Biochemist: The target is UPF0122 protein UU142 from Ureaplasma: MLNKNKRWYLIALYDIYQGLLTTKQCEYFNLHYFKDLSFSEIAELKEISKSAISDCLNKVCDQLLKYEQALLIYEKNKKRNDLYTLINDSELVKKLKDI

The starting nanobody, numbered sequentially along its chain, is: QVQLQESGGGLVQAGGSLRLSCAASERISSFFLMGWYRQAPGKEREFVATIFTTGGTDYADSVKGRFTISRDNAKNTVYLQMNSLKPEDTAVYYCAAMRFDYEGDEAYWGQGTQVTVSS

The two are predicted to dock like this:
Amino acid sequence: MLNKNKRWYLIALYDIYQGLLTTKQCEYFNLHYFKDLSFSEIAELKEISKSAISDCLNKVCDQLLKYEQALLIYEKNKKRNDLYTLINDSELVKKLKDI
Amino acid sequence: QVQLQESGGGLVQAGGSLRLSCAASERISSFFLMGWYRQAPGKEREFVATIFTTGGTDYADSVKGRFTISRDNAKNTVYLQMNSLKPEDTAVYYCAAMRFDYEGDEAYWGQGTQVTVSS
């Protein structure tokens, strides 16, 4: 129940901020959140400890949250999209979404 | 052990307002998210609103524009302001919190508070 809210929010932030992460961090995030591998499965695949995977993914998630706390890209996009529903000019809305 | 205690429920006329509170036994800033869920008799528990550690919020479509989730980190409390209440909002409202953990997330639930909206 709550886990669904956590997953979609972290994935939404990752879609915005993944360019600020290392290639390794993105690989581990993709394996866990898109390929559905457990920390144990990733640890076996990468031949490292389970706690090393957990530490890396916790840091990635903390970084994503810090980026959003500072930059508010996700939250501001959400607010703008809500406002677009009030505009009765589809060409203007299309141009606004392209900025 | 994290404990969540809801308060502020009661009986209210349709069109009225209530504010629910959820006091946590630990710092609420340490949770990835906190939120409100509700369960009407004979129905499944459903999502109402959430607030993330970033301050970002999300709402079920059925309450959007009428309900507002907020928090006060100094008081370790999350609030749900419910305006323009409808009989369909009648339910037990549960506070919930989630922390990131090793392989799984640890979820905590309050005991619930009854909200009854009379027509």

Structural biologist: All the structures here are models, and the binding outcomes are predicted from them rather than measured.

Biochemist: The first step is F32Y, in the binder's CDR1, where the phenylalanine rests against target K6, Y9, L10 and L65. Tell me what it does to predicted affinity.

Structural biologist: Lowers it sharply. The variant can't be placed reliably on the target, so its contacts are unknown. The added hydroxyl may be hard to accommodate in such nonpolar surroundings.

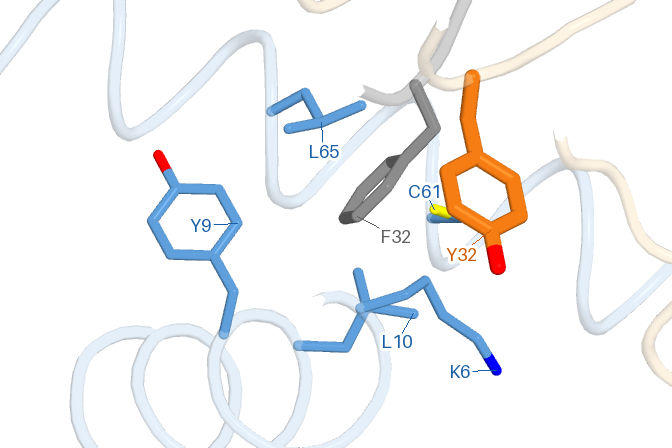
F32Y, with the old side chain in gray, the new one in orange, and target K6, Y9, L10, C61 and L65 in blue. Each close-up shows one of several predicted models, with close polar atoms joined by dashes; the discussion ignores those that don't recur across predictions.

Biochemist: Back on the starting design, any binding benefit from F32W, a larger ring facing those same four residues?

Structural biologist: None. It's predicted to be a major liability. Again there is no dependable pose, so I can only suggest that the indole is the wrong size or shape.

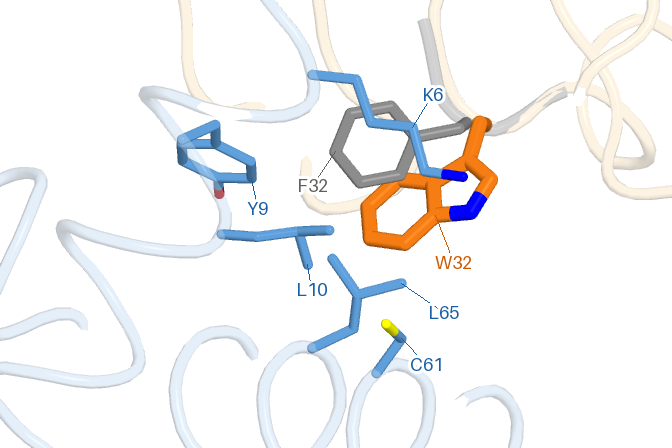
F32W beside target K6, Y9, L10, C61 and L65.

Biochemist: F32Q/Y102Q replaces that phenylalanine along with a CDR3 tyrosine lying against target S51 and S54. Estimate whether it improves, impairs or maintains binding.

Structural biologist: Likely impairs it severely, and the binder's placement is uncertain. Trading two rings for flexible amides plausibly removes packing surface, but I can't apportion the damage.

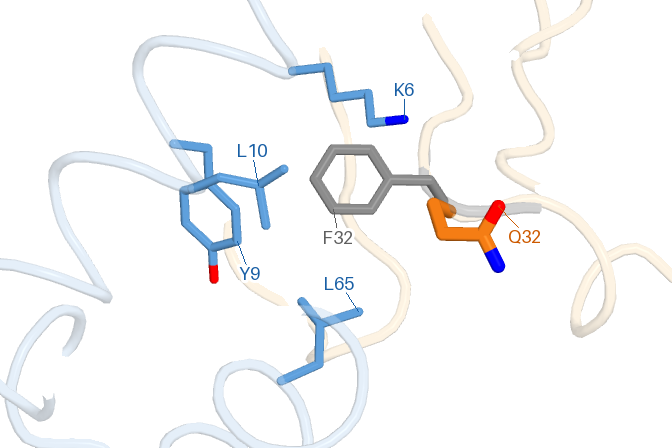
F32Q overlaid on the earlier pose, with target K6, Y9, L10 and L65.

Biochemist: L33 in CDR1 contacts target L2, N5 and K6, while A97 in CDR3 just grazes L2. Would L33V/A97I be a gain or a loss?

Structural biologist: A large predicted loss, so the starting design remains the running best. With no trustworthy pose, the cause is open. Valine might fall short of the target, or isoleucine might crowd the base of CDR3.

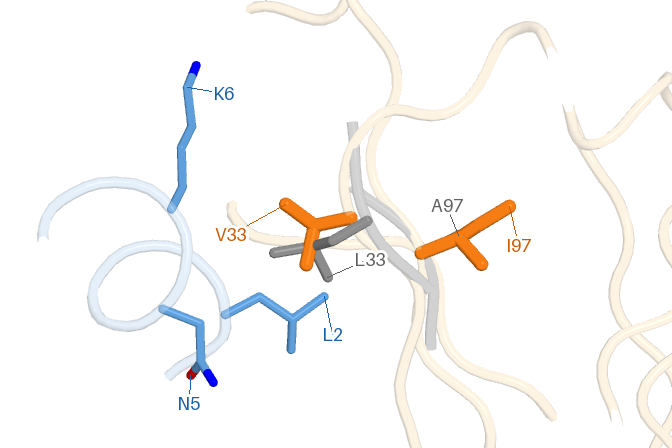
L33V/A97I overlaid on the earlier pose, with target L2, N5 and K6.

Biochemist: G56 in CDR2 makes only glancing contact with target E75. What does G56S do to affinity?

Structural biologist: Raises it, by prediction, and this becomes the running best. The serine hydrogen-bonds to target Y9 and E75 and also rests against Y9. A small hydroxyl side chain seems to reach polar partners that glycine leaves unused.

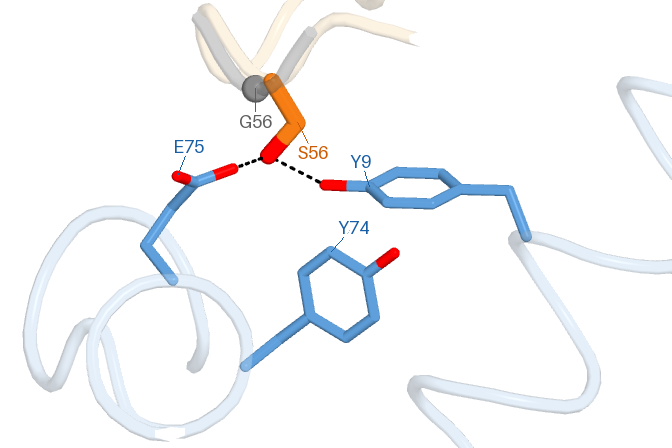
G56S with target Y9, Y74 and E75.

Biochemist: In that design, T53 in CDR2 touches target L65, and F100 in CDR3 touches target C61. Any benefit from T53V/F100L?

Structural biologist: Yes, a predicted benefit, and both mutations carry forward. V53 keeps the L65 contact, while L100 only brushes target K6 and L65. Two hydrogen bonds disappear, from binder S56 to target Y9 and from binder E103 to the target's F39 backbone. Swapping threonine's hydroxyl for a methyl may suit a leucine neighbor, but the contacts don't readily explain the gain, and neither mutation can take sole credit.

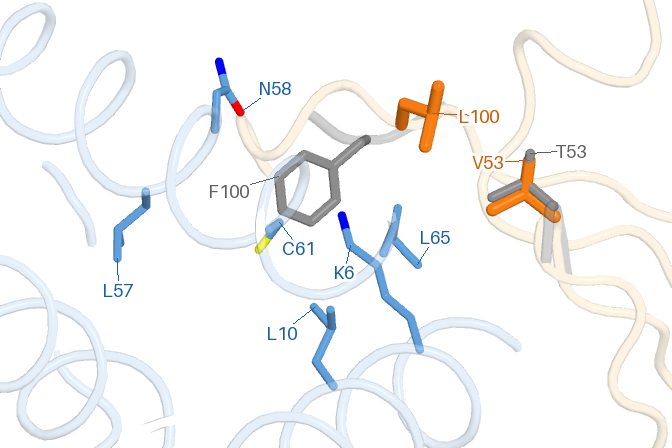
T53V/F100L with target K6, L10, L57, N58, C61 and L65.

Biochemist: T54 in CDR2 hydrogen-bonds to target Y9 and nestles against Y9, E68 and Q69. What's your estimate for T54E?

Structural biologist: It likely impairs binding greatly. No reliable complex emerges, but glutamate would remove the hydroxyl and bring a negative charge near target E68. Either could be costly.

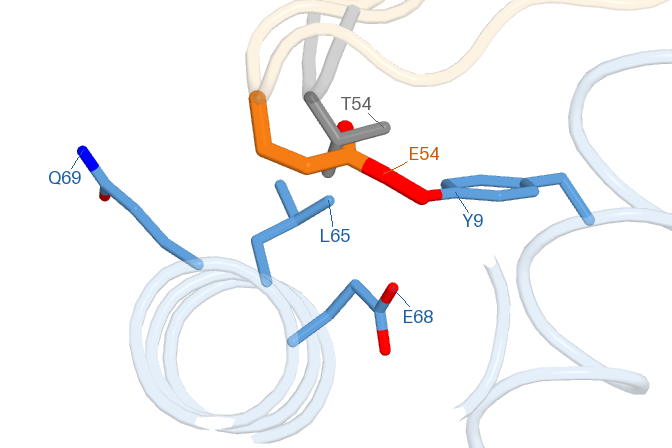
T54E with target Y9, L65, E68 and Q69.

Biochemist: G104 in CDR3 hardly reaches target N3. Would G104S be a gain or a loss?

Structural biologist: A predicted gain, and it joins the running best. S104 makes a backbone hydrogen bond to target K6. Elsewhere, binder Y102 gains contact with target L10 and a hydrogen bond to D62, and binder T54 meets target L65. Since serine's own bond uses its backbone, I suspect it helps by steadying the loop, which glycine leaves more flexible.

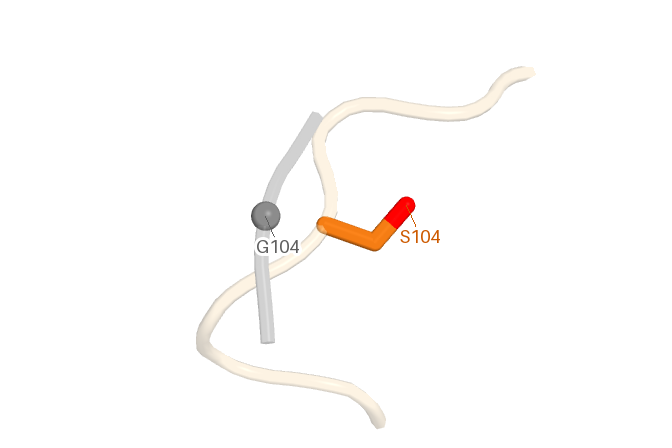
G104S, with no target residue near enough to be drawn.

Biochemist: F52 in CDR2 leans on target Y9. Binder Y102 now lies against target L10, N58, C61 and D62. Tell me what F52G/Y102S does to affinity.

Structural biologist: Lowers it steeply in the prediction. G52 has no lasting contact, while S102 hydrogen-bonds to target Y33 and N58 and touches L57. The binder shifts, picking up contacts with target Q69 and L72 as its F32 leaves target L10 and its L33 leaves target N5 and K6. Removing both rings probably takes away support that holds CDR1 in place.

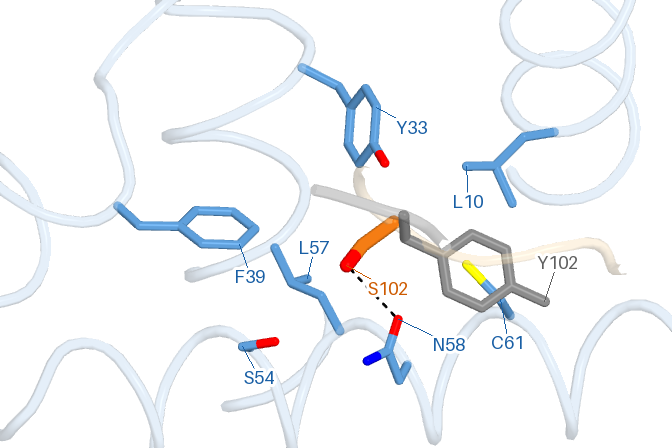
Y102S with target residues including L10, Y33, L57, N58 and C61.

Biochemist: Binder S56 touches target Y9 and Y74 and hydrogen-bonds to E75. E103 in CDR3 touches target F39 and forms a salt bridge with K50. Any benefit from S56G/E103S?

Structural biologist: None. It's a predicted liability. G56 only skims Y9 and E75, and S103 scarcely reaches F39. That fits the earlier gain from serine at 56, though losing the charge pair may also contribute.

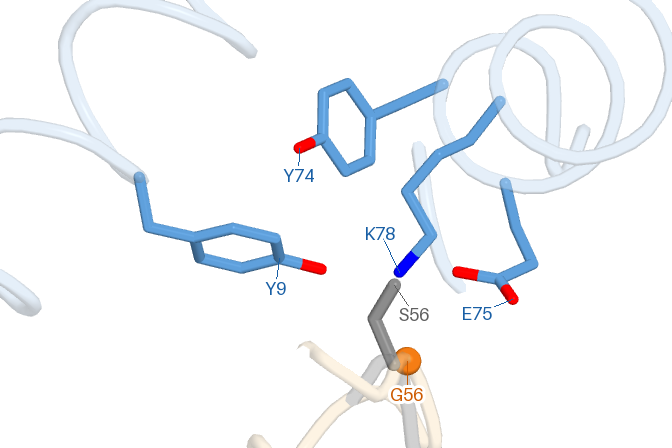
S56G with target Y9, Y74, E75 and K78.

Biochemist: Binder F32 still sits among target K6, Y9, L10 and L65, with binder F52 also on Y9. Estimate how F32L/F52M affects binding.

Structural biologist: Likely impairs it badly. L32 keeps K6 and L65 but loses Y9 and L10, while M52 stays on Y9 and the CDR3 contacts rearrange. Both replacements are hydrophobic, so ring shape seems to matter at one or both positions.

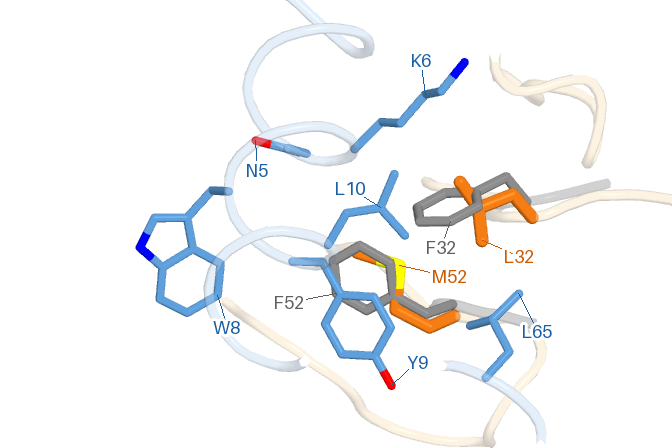
F32L/F52M with target N5, K6, W8, Y9, L10 and L65.

Biochemist: Is V53L/E103I a gain or a loss? It changes the valine against target L65 and the glutamate that engages target F39 and K50.

Structural biologist: A large computed loss. L53 makes only marginal contact with target L65 and Q69. I103 lies against target F39, S54 and N58 but cannot form a salt bridge. Binder L33 also loses target N5, and binder D101 loses its backbone hydrogen bond to target K6, although F52 and Y102 of the binder gain contacts. A poorer fit at 53, the missing charge, or both could be responsible.

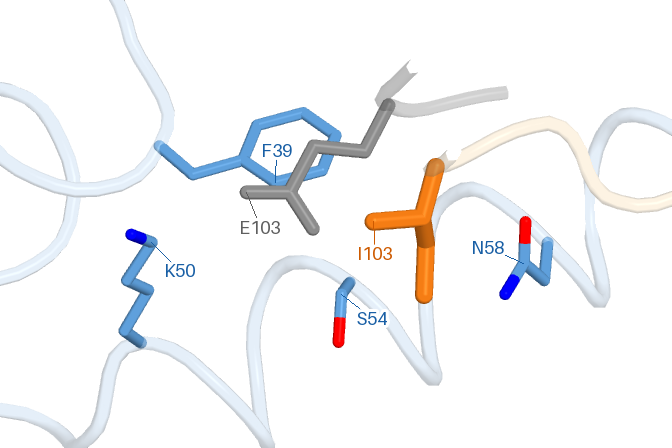
E103I with target F39, K50, S54 and N58.

Biochemist: Now take F32W on the current running best, where phenylalanine has the same four partners. What does it do to affinity here?

Structural biologist: It's predicted to lower it substantially. This time there is a pose to inspect, and tryptophan touches all four. However, binder T54 loses target L65 and Q69, and binder E103 loses target F39, despite new contacts with target N5 and L2. The bulkier ring may fit locally only by displacing other parts of the interface.

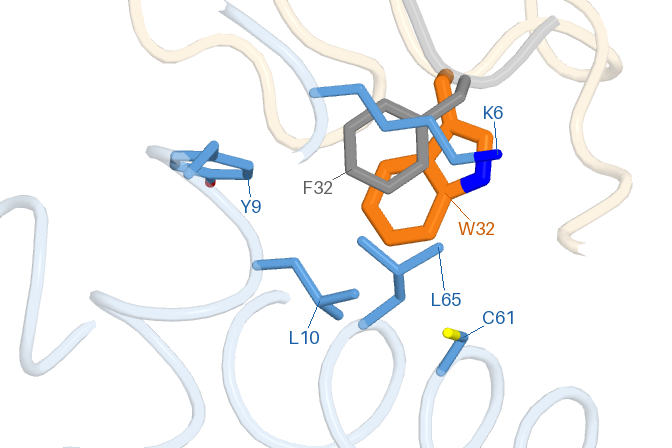
F32W among target K6, Y9, L10, C61 and L65.

Biochemist: R99 in CDR3 has no consistent contact with the target. Any benefit from R99D?

Structural biologist: No predicted benefit and no harm, so arginine stays. D99 makes a backbone hydrogen bond to target K6 as binder S104 loses its own, and binder Y102 trades packing against target D62 for K6. The charge reversal is probably tolerated because this side chain does little at the interface.

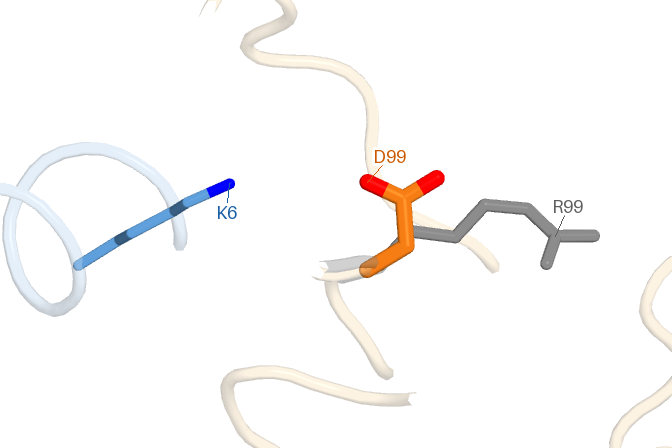
R99D with target K6.

Biochemist: Y102N replaces the tyrosine that spans target L10, N58, C61 and D62 and hydrogen-bonds to D62. Does it improve, impair or maintain binding?

Structural biologist: Likely maintains it, and the running best keeps tyrosine. N102 hydrogen-bonds to target Y33, N58 and the L57 backbone, and touches F39 and L57. Binder L100 takes up contact with target C61 and D62, while the salt bridge to target K50 is lost. The loop appears to have a second, comparably good arrangement.

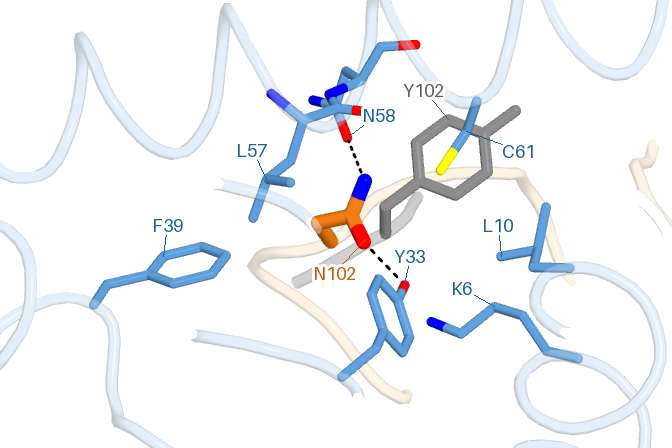
Y102N with target residues including Y33, F39, L57, N58 and C61.

Biochemist: A107 in CDR3 is only just in reach of target L2. Would A107S be a gain or a loss?

Structural biologist: Neither one, as modeled, so alanine stays. Serine sits more fully against L2, but a small polar group probably earns little from touching a leucine.

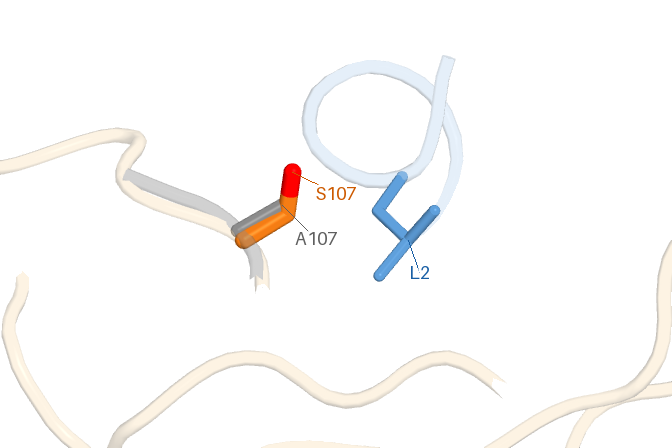
A107S with target L2.

Biochemist: Tell me what E103W does to affinity, given the glutamate's contact with target F39 and salt bridge to K50.

Structural biologist: It's expected to lower it. Tryptophan keeps neither interaction and merely grazes target S54 and N58. Binder Y102 gains target K6 but no longer packs against L10 or D62. The large ring seems to disturb its neighbor without finding a seat of its own.

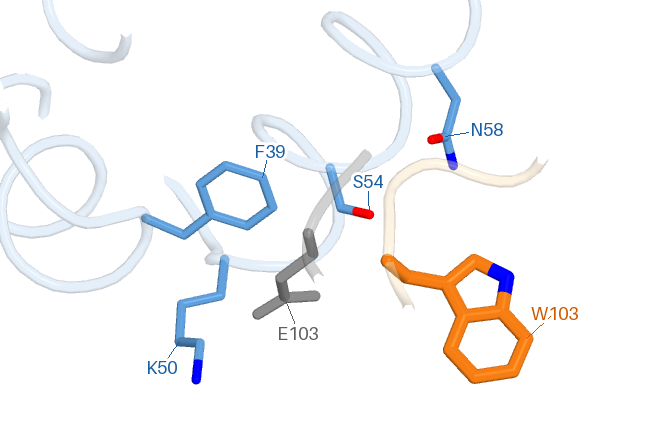
E103W with target F39, K50, S54 and N58.

Biochemist: Which design ranks highest overall?

Structural biologist: The one carrying T53V/G56S/F100L/G104S. It is predicted to bind far better than the start, and its interface is modeled with confidence. Its sequence is: QVQLQESGGGLVQAGGSLRLSCAASERISSFFLMGWYRQAPGKEREFVATIFVTGSTDYADSVKGRFTISRDNAKNTVYLQMNSLKPEDTAVYYCAAMRLDYESDEAYWGQGTQVTVSS

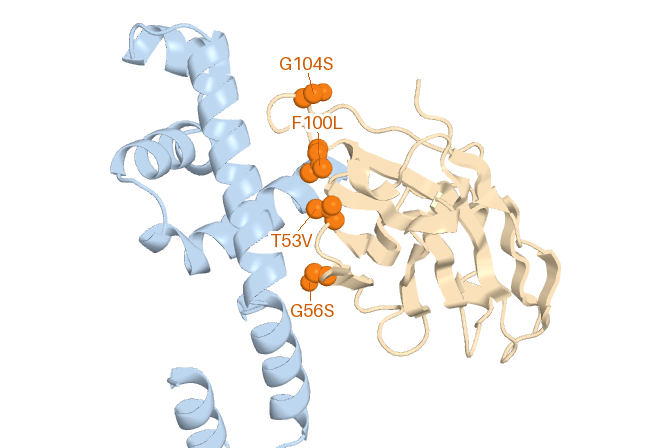
The whole final complex, with the target in pale blue, the binder in pale orange, and side chains that differ from the start as orange spheres.

Biochemist: So what does this target want from a binder?

Structural biologist: The predictions favor a closely fitted hydrophobic center. That means phenylalanine at binder position 32, against target K6, Y9, L10 and L65, since every variant replacing it fares far worse. Binder L33, F52, V53 and L100 are favored too, though that evidence comes only from paired mutations. Binder Y37, A96, M98 and W109 cover target L2, but no step tests them.

Around that center, the models prefer small hydroxyl residues: binder T54 bonding to target Y9, S56 bonding to target E75, and S104 perhaps steadying CDR3. Glutamate is favored at 103, facing target K50, although its salt bridge seems dispensable when the loop finds other contacts. Position 102 accepts tyrosine or asparagine, and 99 and 107 each tolerate the one change tried.

The predictions argue against enlarging F32, putting an acid at 54 or tryptophan at 103, and stripping the rings from 52 and 102 together.